# A nanobody interface on CysO-cysteine peptidase

The nanobody covered a surface of CysO-cysteine peptidase formed by a helix and neighbouring loops, with hydrophobic side chains lying between charged margins. All structures and binding effects described here were computed estimates, and none was measured.

Target sequence: MLRIPDDLYREMVEHGLREFPNEACGLLAGRDGVPVRFFAMRNLDASPVSYRLDPKEQLRVFDLMDEEGWDLLGIFHTHTHSEAYPSETDLRLAFYPDAYYLVMSLSDRERPELRAFRIVDGEVTEEELEIG

Starting nanobody: EVQLQASGGGFVQPGGSLRLSCAASGSTFSSNARGWFRQAPGKEREFVSAINSGPSGYSYYADSVKGRFTISRDNSKNTVYLQMNSLRAEDTATYYCAPVLNGLFGDDYDYWGQGTQVTVSS

Predicted starting complex, target first:
């Protein structure tokens, strides 16, 4: 089960809406399973159907997490026209079995839907998610 | 800046073995997965194997190397190893180690260094 504070959730929504109609992406840092910071990141694909983190930005964020004693808690992206569920491409690129994969659907931008998953060897398990 | 150094390549006969090493300096890979990629002349770079540094310790393999290659990590040396057994001519390539990042396909190869050559020939 993952609990996301309201302020971090708002950052995710605002980032997703700012990047729309392109997919937005980002990283969620945590400590002992508790979210501490959301990193809104650039989608190098600049695409409504795919995302790709900037490798230099990702490495910089990971270095910062190590300096602060934080763990990679979640990997976030949006779907602009489909449900909040990992695509086959998302499954192939899932190398972080210990992180939550956070997928937000913006198919209804007035009602964003966020779901959390674990992805292990291509197998998807939905995780309980609470906002607030 | 993180620096990754791949080593351990060489010339080997089919069916032989080699062990590659990927040593990291700059200390900050505790949350990052590391992996091996390879590129033969005239071909695109392809994924070989990756190991996650998290509690689960999961290892990932391309289908072409499953059962023959084993990836492992020695955190005390900040080093990832690729044990390559039952080598075949088609395994001939330059092998690179890199952080496994979402979207590391295409033009970002400058992070990969020079790599280490593996040549499998009778």
């Amino acid at each position: 089960m993952l609990r996301i504070p309201d302020d971090l959730y708002r950052e995710m929504v605002e980032h997703g809406l700012r990047e729309f109609p392109n997919e937005a992406c980002g990283l969620l840092a945590g400590r002992d399973g508790v979210p501490v910071r959301f990193f809104a990141m650039r989608n190098l694909d600049a695409s409504p159907v795919s995302y790709r983190l900037d490798p230099k930005e990702q490495l910089r964020v990971f270095d910062l997490m190590d300096e602060e004693g934080w763990d990679l808690l979640g990997i976030f992206h949006t779907h602009t026209h489909s449900e909040a569920y990992p695509s086959e491409t998302d499954l192939r690129l899932a190398f972080y079995p210990d992180a939550y994969y956070l997928v937000m659907s913006l198919s209804d931008r007035e009602r964003p839907e966020l779901r959390a998953f674990r992805i292990v060897d291509g197998e998807v398990t939905e995780e309980e998610l609470e906002i607030g | 800046e993180v620096q990754l150094q791949a080593s351990g390549g060489g010339f080997v006969q089919p069916g032989g073995s080699l062990r590659l090493s990927c040593a990291a300096s700059g200390s900050t890979f505790s949350s990052n997965a590391r992996g091996w990629f390879r590129q033969a002349p005239g071909k695109e770079r392809e994924f070989v194997s990756a190991i996650n540094s998290g509690p689960s310790g999961y290892s990932y393999y391309a289908d072409s190397v499953k059962g023959r290659f084993t990836i492992s990590r020695d955190n005390s040396k900040n080093t990832v190893y690729l044990q390559m057994n039952s080598l075949r001519a088609e395994d001939t390539a330059t092998y690179y180690c890199a952080p496994v990042l979402n979207g590391l396909f295409g033009d970002d190869y400058d992070y990969w260094g020079q790599g280490t050559q593996v040549t499998v020939s009778s």

Residues were numbered sequentially along each chain, not by an antibody scheme. Each step introduced swaps into the best nanobody so far, termed the reference.

## The target's Tyr96 loop and acidic margins

The first step was p.Ala33Trp + p.Gly103Trp. The binder's Ala33 had rested on target Tyr96, while Gly103 had grazed target Arg52. Placed in the reference, these swaps shifted predicted binding very unfavorably. No reliable pose emerged, perhaps because one or both sites lacked room for tryptophan.

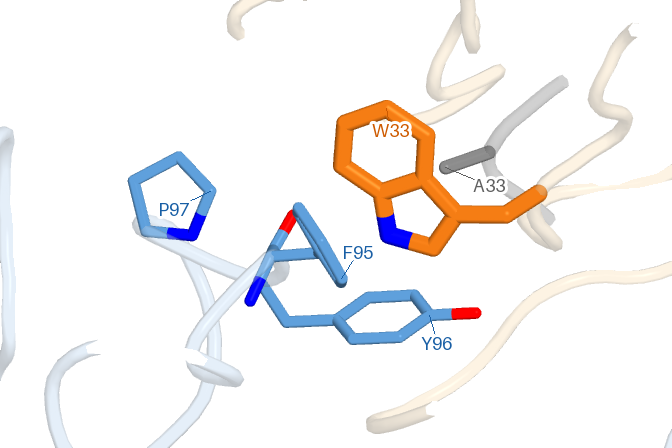
The p.Ala33Trp swap near target Phe95, Tyr96 and Pro97, with the old side chain gray, the new one orange and target residues blue. Only one of the repeated predictions is pictured each time, with dashes for its possible hydrogen bonds; some don't hold up in repeat predictions, and the text doesn't count them.

In p.Phe29Tyr + p.Gly54Val + p.Tyr111Met, the first two original residues had brushed target Asp66 and Asp98, respectively, and the third had lain against target Lys56 and Leu59. The modelled variant looked like neither a better nor a worse binder than the reference. Val54 reached target Pro97 and Asp98, but Met111 made no lasting contact, so gains and losses may have cancelled.

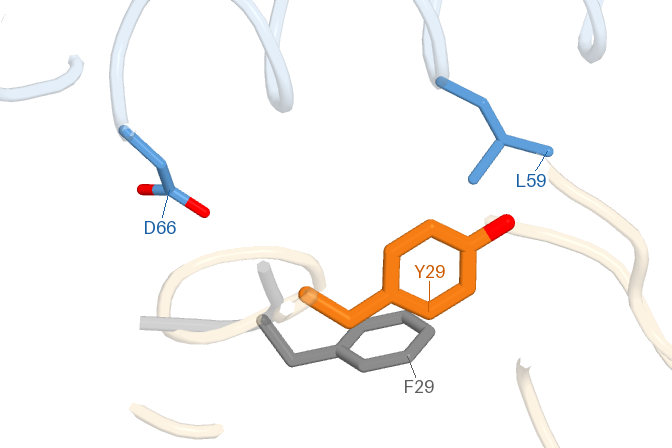
The p.Phe29Tyr swap with target Leu59 and Asp66.

Next came p.Ser30Lys + p.Ser56Gly + p.Tyr58Phe. The serines had hydrogen-bonded to target Asp66 and Asp98, respectively, and the tyrosine had covered target Pro97, Val120 and Asp121. Predicted affinity was roughly maintained. Those hydrogen bonds disappeared and Phe58 retained only target Pro97, suggesting that these peripheral contacts contributed little.

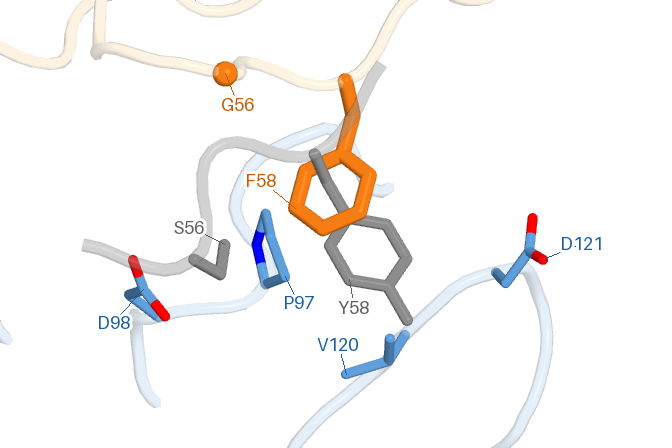
The p.Tyr58Phe + p.Ser56Gly swaps with target Pro97, Asp98, Val120 and Asp121.

## CDR3 and CDR1 along the target helix

The step p.Leu101Ile + p.Gly103Leu + p.Asp108Glu altered CDR3, where Leu101 had touched target Gln58, Gly103 had skimmed target Arg52, and Asp108 had formed a salt bridge with that arginine. In binding terms, the variant was predicted to be essentially unchanged. Ile101 settled among target Leu53, Phe62, Ile75 and Tyr96, possibly offsetting the salt bridge that Glu108 failed to keep. The starting design remained the reference.

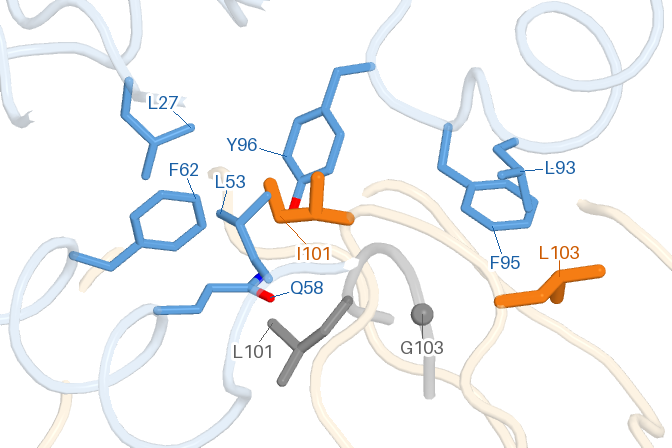
The p.Leu101Ile + p.Gly103Leu swaps with target Leu27, Leu53, Gln58, Phe62, Leu93, Phe95 and Tyr96.

In p.Asn32Leu + p.Asn52Asp + p.Asp108Trp, Asn32 had met target Phe62, Asn52 had hydrogen-bonded to the backbone of target Phe95, and Asp108 had paired with target Arg52. On evaluation, the combination helped predicted binding and became the reference. Leu32 offered target Phe62 a nonpolar partner, and Trp108 lay against target Arg52 and Pro55. This packing plausibly outweighed the drawbacks of Asp52, which lost the hydrogen bond and sat near the like-charged target Asp98.

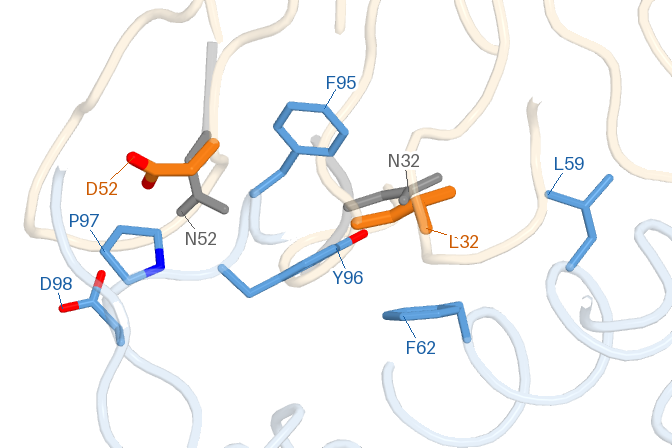
The p.Asn52Asp + p.Asn32Leu swaps with target Leu59, Phe62, Phe95, Tyr96, Pro97 and Asp98.

Then followed p.Phe29Arg + p.Gly54Ile + p.Leu104Phe. In the reference, Phe29 had contacted target Leu59 and Asp66, Gly54 had just reached target Asp98, and Leu104 had lacked a stable partner. Versus the reference, the variant was predicted to bind worse. Arg29 formed a salt bridge with target Asp66, and both other replacements gained packing. However, the binder's Ser27, Thr28 and Ser30 lost hydrogen bonds to the helix, so a disturbed CDR1 may have been the cost.

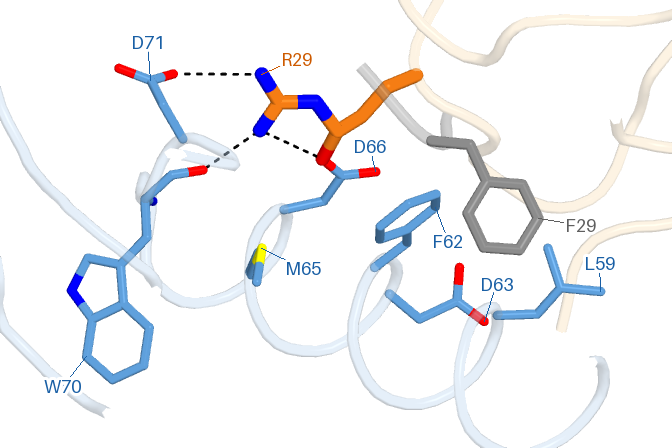
The p.Phe29Arg swap with target residues including Leu59, Phe62, Asp63 and Asp66.

The pair p.Leu101Phe + p.Asn102Ile replaced a leucine nestled among target Leu27, Leu53, Gln58, Ile75 and Tyr96, and an asparagine touching target Tyr51 and Leu93. Introduced into the reference, it shifted predicted binding favorably and was carried forward. Ile102 took over the hydrophobic pocket, also reaching target Phe62 and hydrogen-bonding through its backbone to target Gln58. Phe101 moved onto target Pro55, Gln58 and Leu59. The loop thus filled the pocket and covered the helix together, probably burying more nonpolar surface.

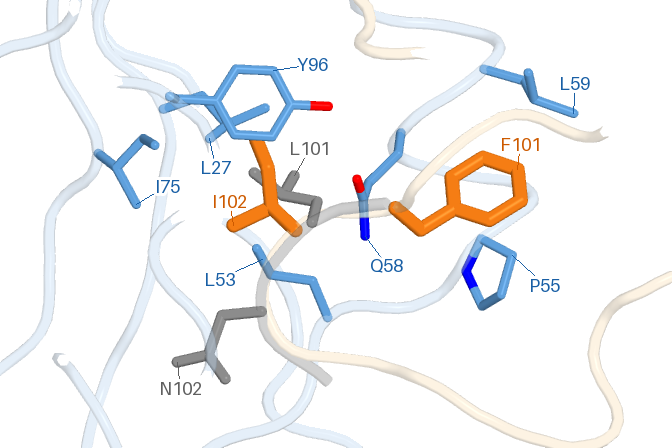
The p.Asn102Ile + p.Leu101Phe swaps with target Leu27, Leu53, Pro55, Gln58, Leu59, Ile75 and Tyr96.

Before p.Ser31Arg + p.Leu104Ser, Ser31 had touched target Phe62 and hydrogen-bonded to the backbone of target Leu72, while Leu104 had come to lie on target Arg52 and Pro55. In the model, the variant looked like a better binder, and it replaced the reference. Arg31 stretched along target Phe62 and Met65, forming a salt bridge with Asp66 and a hydrogen bond to the Trp70 backbone. Its long stem and charged tip seemed suited to this margin, although Ser104, which only grazed target Leu93, may also have contributed.

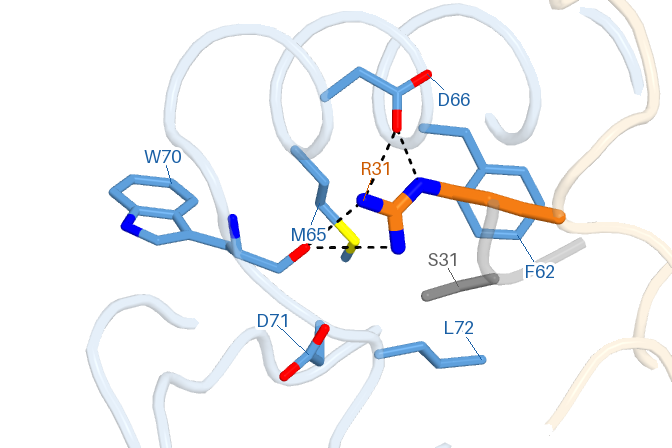
The p.Ser31Arg swap with target Phe62, Met65, Asp66, Trp70, Asp71 and Leu72.

## CDR2 and the flanks of the site

The step p.Ser53Ala + p.Pro55Gly changed a serine that had brushed target Tyr96 and a proline that had leaned on target Asp98. Predicted affinity worsened sharply. Ala53 lost contact, while Gly55 gained a backbone hydrogen bond to target Asp98. The contacts hardly explained so large a fall, but replacing rigid proline with glycine may have loosened CDR2.

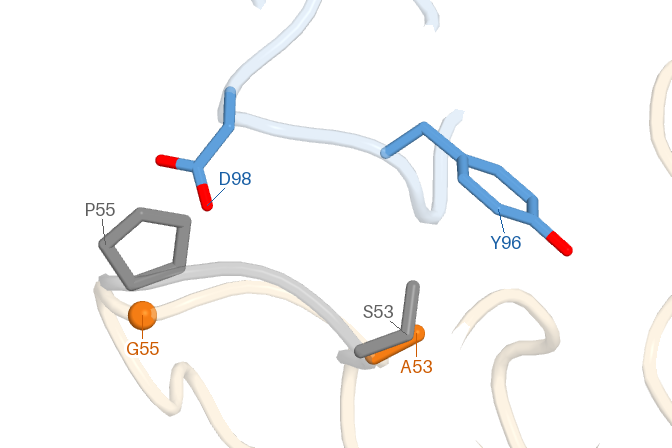
The p.Pro55Gly + p.Ser53Ala swaps with target Tyr96 and Asp98.

In p.Ser53Ala + p.Trp108Asp, the same serine was replaced along with the tryptophan that had spanned target Leu44, Arg52 and Pro55. Computed binding was impaired. Asp108 restored the salt bridge to target Arg52 but missed Leu44, suggesting that broad packing was worth more here than charge pairing, though Ala53 could have shared the blame.

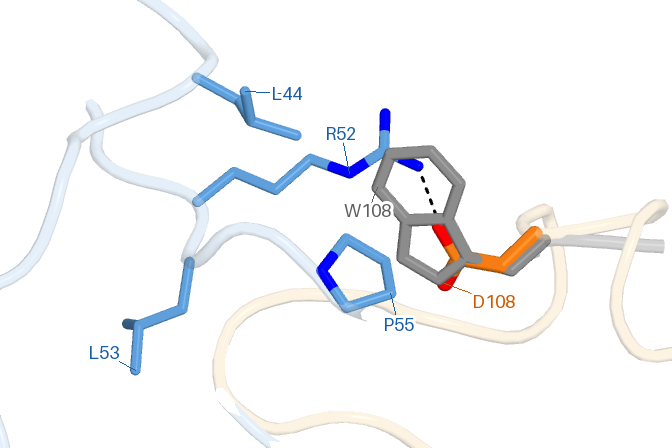
The p.Trp108Asp swap with target Leu44, Arg52, Leu53 and Pro55.

For p.Asp52Lys + p.Ser56Phe, the aspartate had sat on target Pro97 near Asp98, to which the serine had hydrogen-bonded. When evaluated, the pair hurt predicted binding severely. Lys52 touched target Phe95 and Pro97 without forming a salt bridge, and Phe56 found no stable partner. Because losing the serine's bonds had been tolerated earlier, added bulk was a likelier cause.

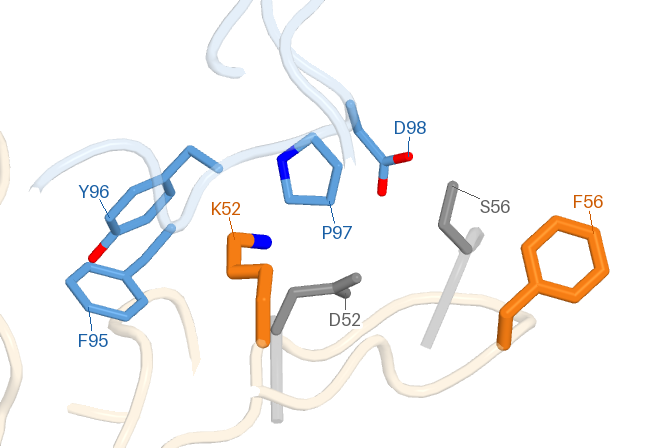
The p.Asp52Lys + p.Ser56Phe swaps with target Phe95, Tyr96, Pro97 and Asp98.

The combination p.Thr28Tyr + p.Ser53Ala + p.Trp108Asp involved a threonine without lasting contacts, the serine beside target Tyr96 and the tryptophan over target Arg52. Relative to the reference, it was expected to bind worse. Tyr28 reached target Leu59 and Asp63, but Ala53 and Asp108 were both disengaged. The added ring apparently could not compensate.

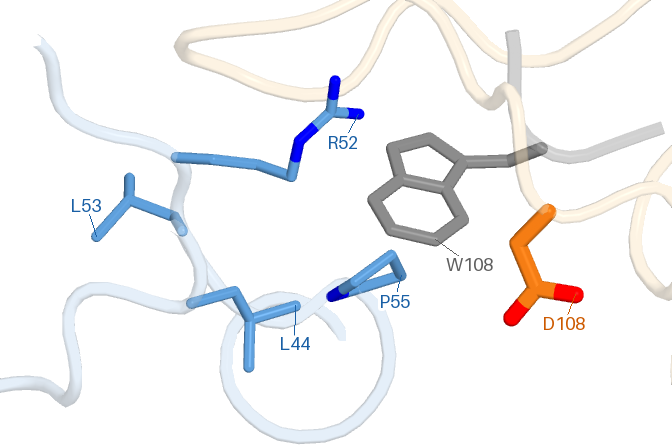
The p.Trp108Asp swap beside target Leu44, Arg52, Leu53 and Pro55.

In p.Thr28Tyr + p.Ser53Ala + p.Pro55Gly, that threonine and serine changed together with the proline against target Asp98. Placed in the reference, the swaps moved predicted binding far in the unfavorable direction. Tyr28 again met the helix and Ala53 touched target Tyr96, but Gly55 scarcely reached target Asp98. Both variants containing Gly55 fared worse than those pairing Ala53 with Asp108, consistent with a structural role for the proline.

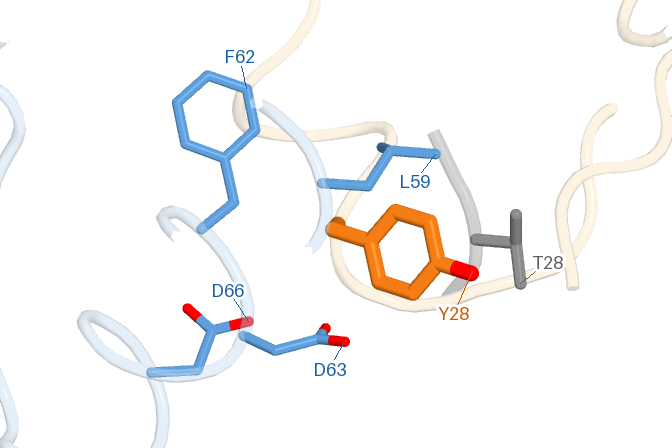
The p.Thr28Tyr swap with target Leu59, Phe62, Asp63 and Asp66, the old binder laid onto the new pose.

## The hydrophobic centre and its rim

The step p.Phe101Glu + p.Phe105Trp replaced rings that had rested on the target helix and on target Phe95, respectively. The modelled variant looked like a much worse binder than the reference. Trp105 kept target Phe95 and added Leu93, but Glu101 left the helix, and the binder's Ile102 lost target Leu27 and Phe62. A charge at this nonpolar site probably unseated the loop.

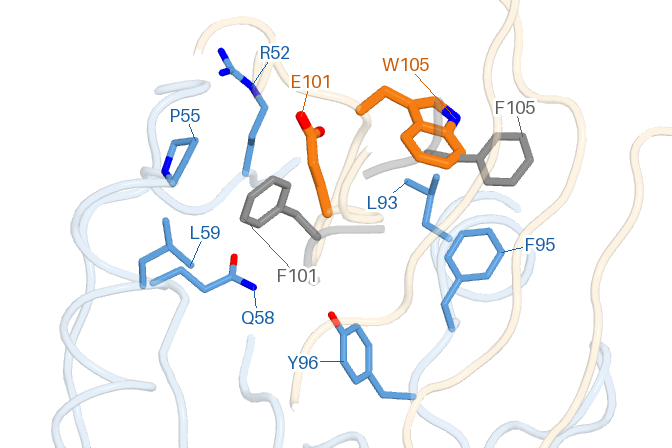
The p.Phe101Glu + p.Phe105Trp swaps with target Arg52, Pro55, Gln58, Leu59, Leu93, Phe95 and Tyr96.

With p.Arg31Pro + p.Gly54Gln, the residues exchanged were the arginine paired with target Asp66 and the glycine skimming target Asp98. Affinity was predicted to fall steeply. Pro31 retained only target Phe62, while Gln54 displaced the binder's Pro55 from target Asp98. Losing the arginine's polar contacts was a plausible cause, though not an isolated one.

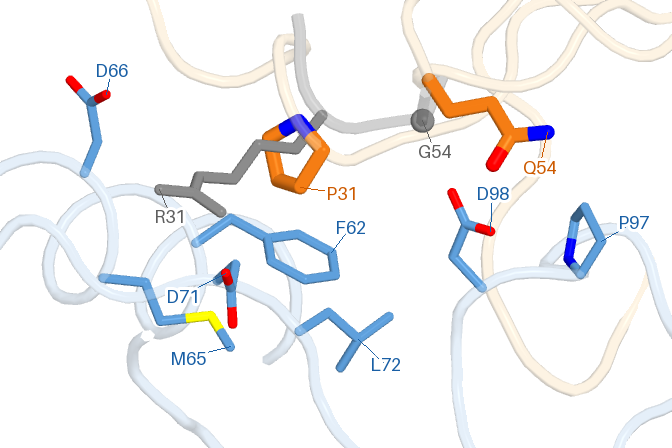
The p.Arg31Pro + p.Gly54Gln swaps with target residues including Phe62, Met65, Asp66, Pro97 and Asp98.

## What the target surface favored

The best design overall carried p.Ser31Arg + p.Asn32Leu + p.Asn52Asp + p.Leu101Phe + p.Asn102Ile + p.Leu104Ser + p.Asp108Trp. It had a confidently modelled interface and was predicted to bind far better than the start.

Final nanobody: EVQLQASGGGFVQPGGSLRLSCAASGSTFSRLARGWFRQAPGKEREFVSAIDSGPSGYSYYADSVKGRFTISRDNSKNTVYLQMNSLRAEDTATYYCAPVFIGSFGDWYDYWGQGTQVTVSS

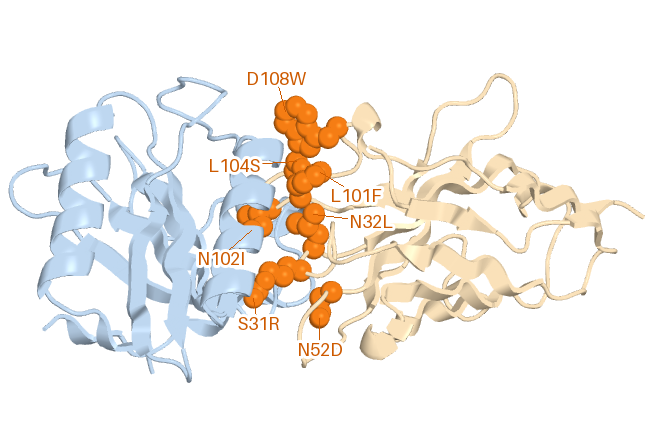
The final complex, with the target pale blue, the binder pale orange and side chains differing from the start as orange spheres.

The predictions favored a hydrophobic centre: a branched aliphatic residue at binder position 102 in the pocket around target Leu27, Leu53 and Ile75, an aromatic ring at 101 over target Pro55 and Leu59, and leucine at 32 against target Phe62. At the margins, they favored arginine at binder position 31 beside target Asp66 and tryptophan at 108 across target Leu44 and Arg52. The binder's Ala33 and Val100 held target Tyr96 through backbone hydrogen bonds, while the binder's Pro55 appeared worth keeping.

The predictions disfavored variants with a charge at binder position 101, proline at 31, glycine at 55, paired tryptophans at 33 and 103, or bulkier residues at both 52 and 56. Since swaps were always combined, these individual preferences remained inferences, but a new salt bridge or extra contact did not by itself ensure better predicted binding.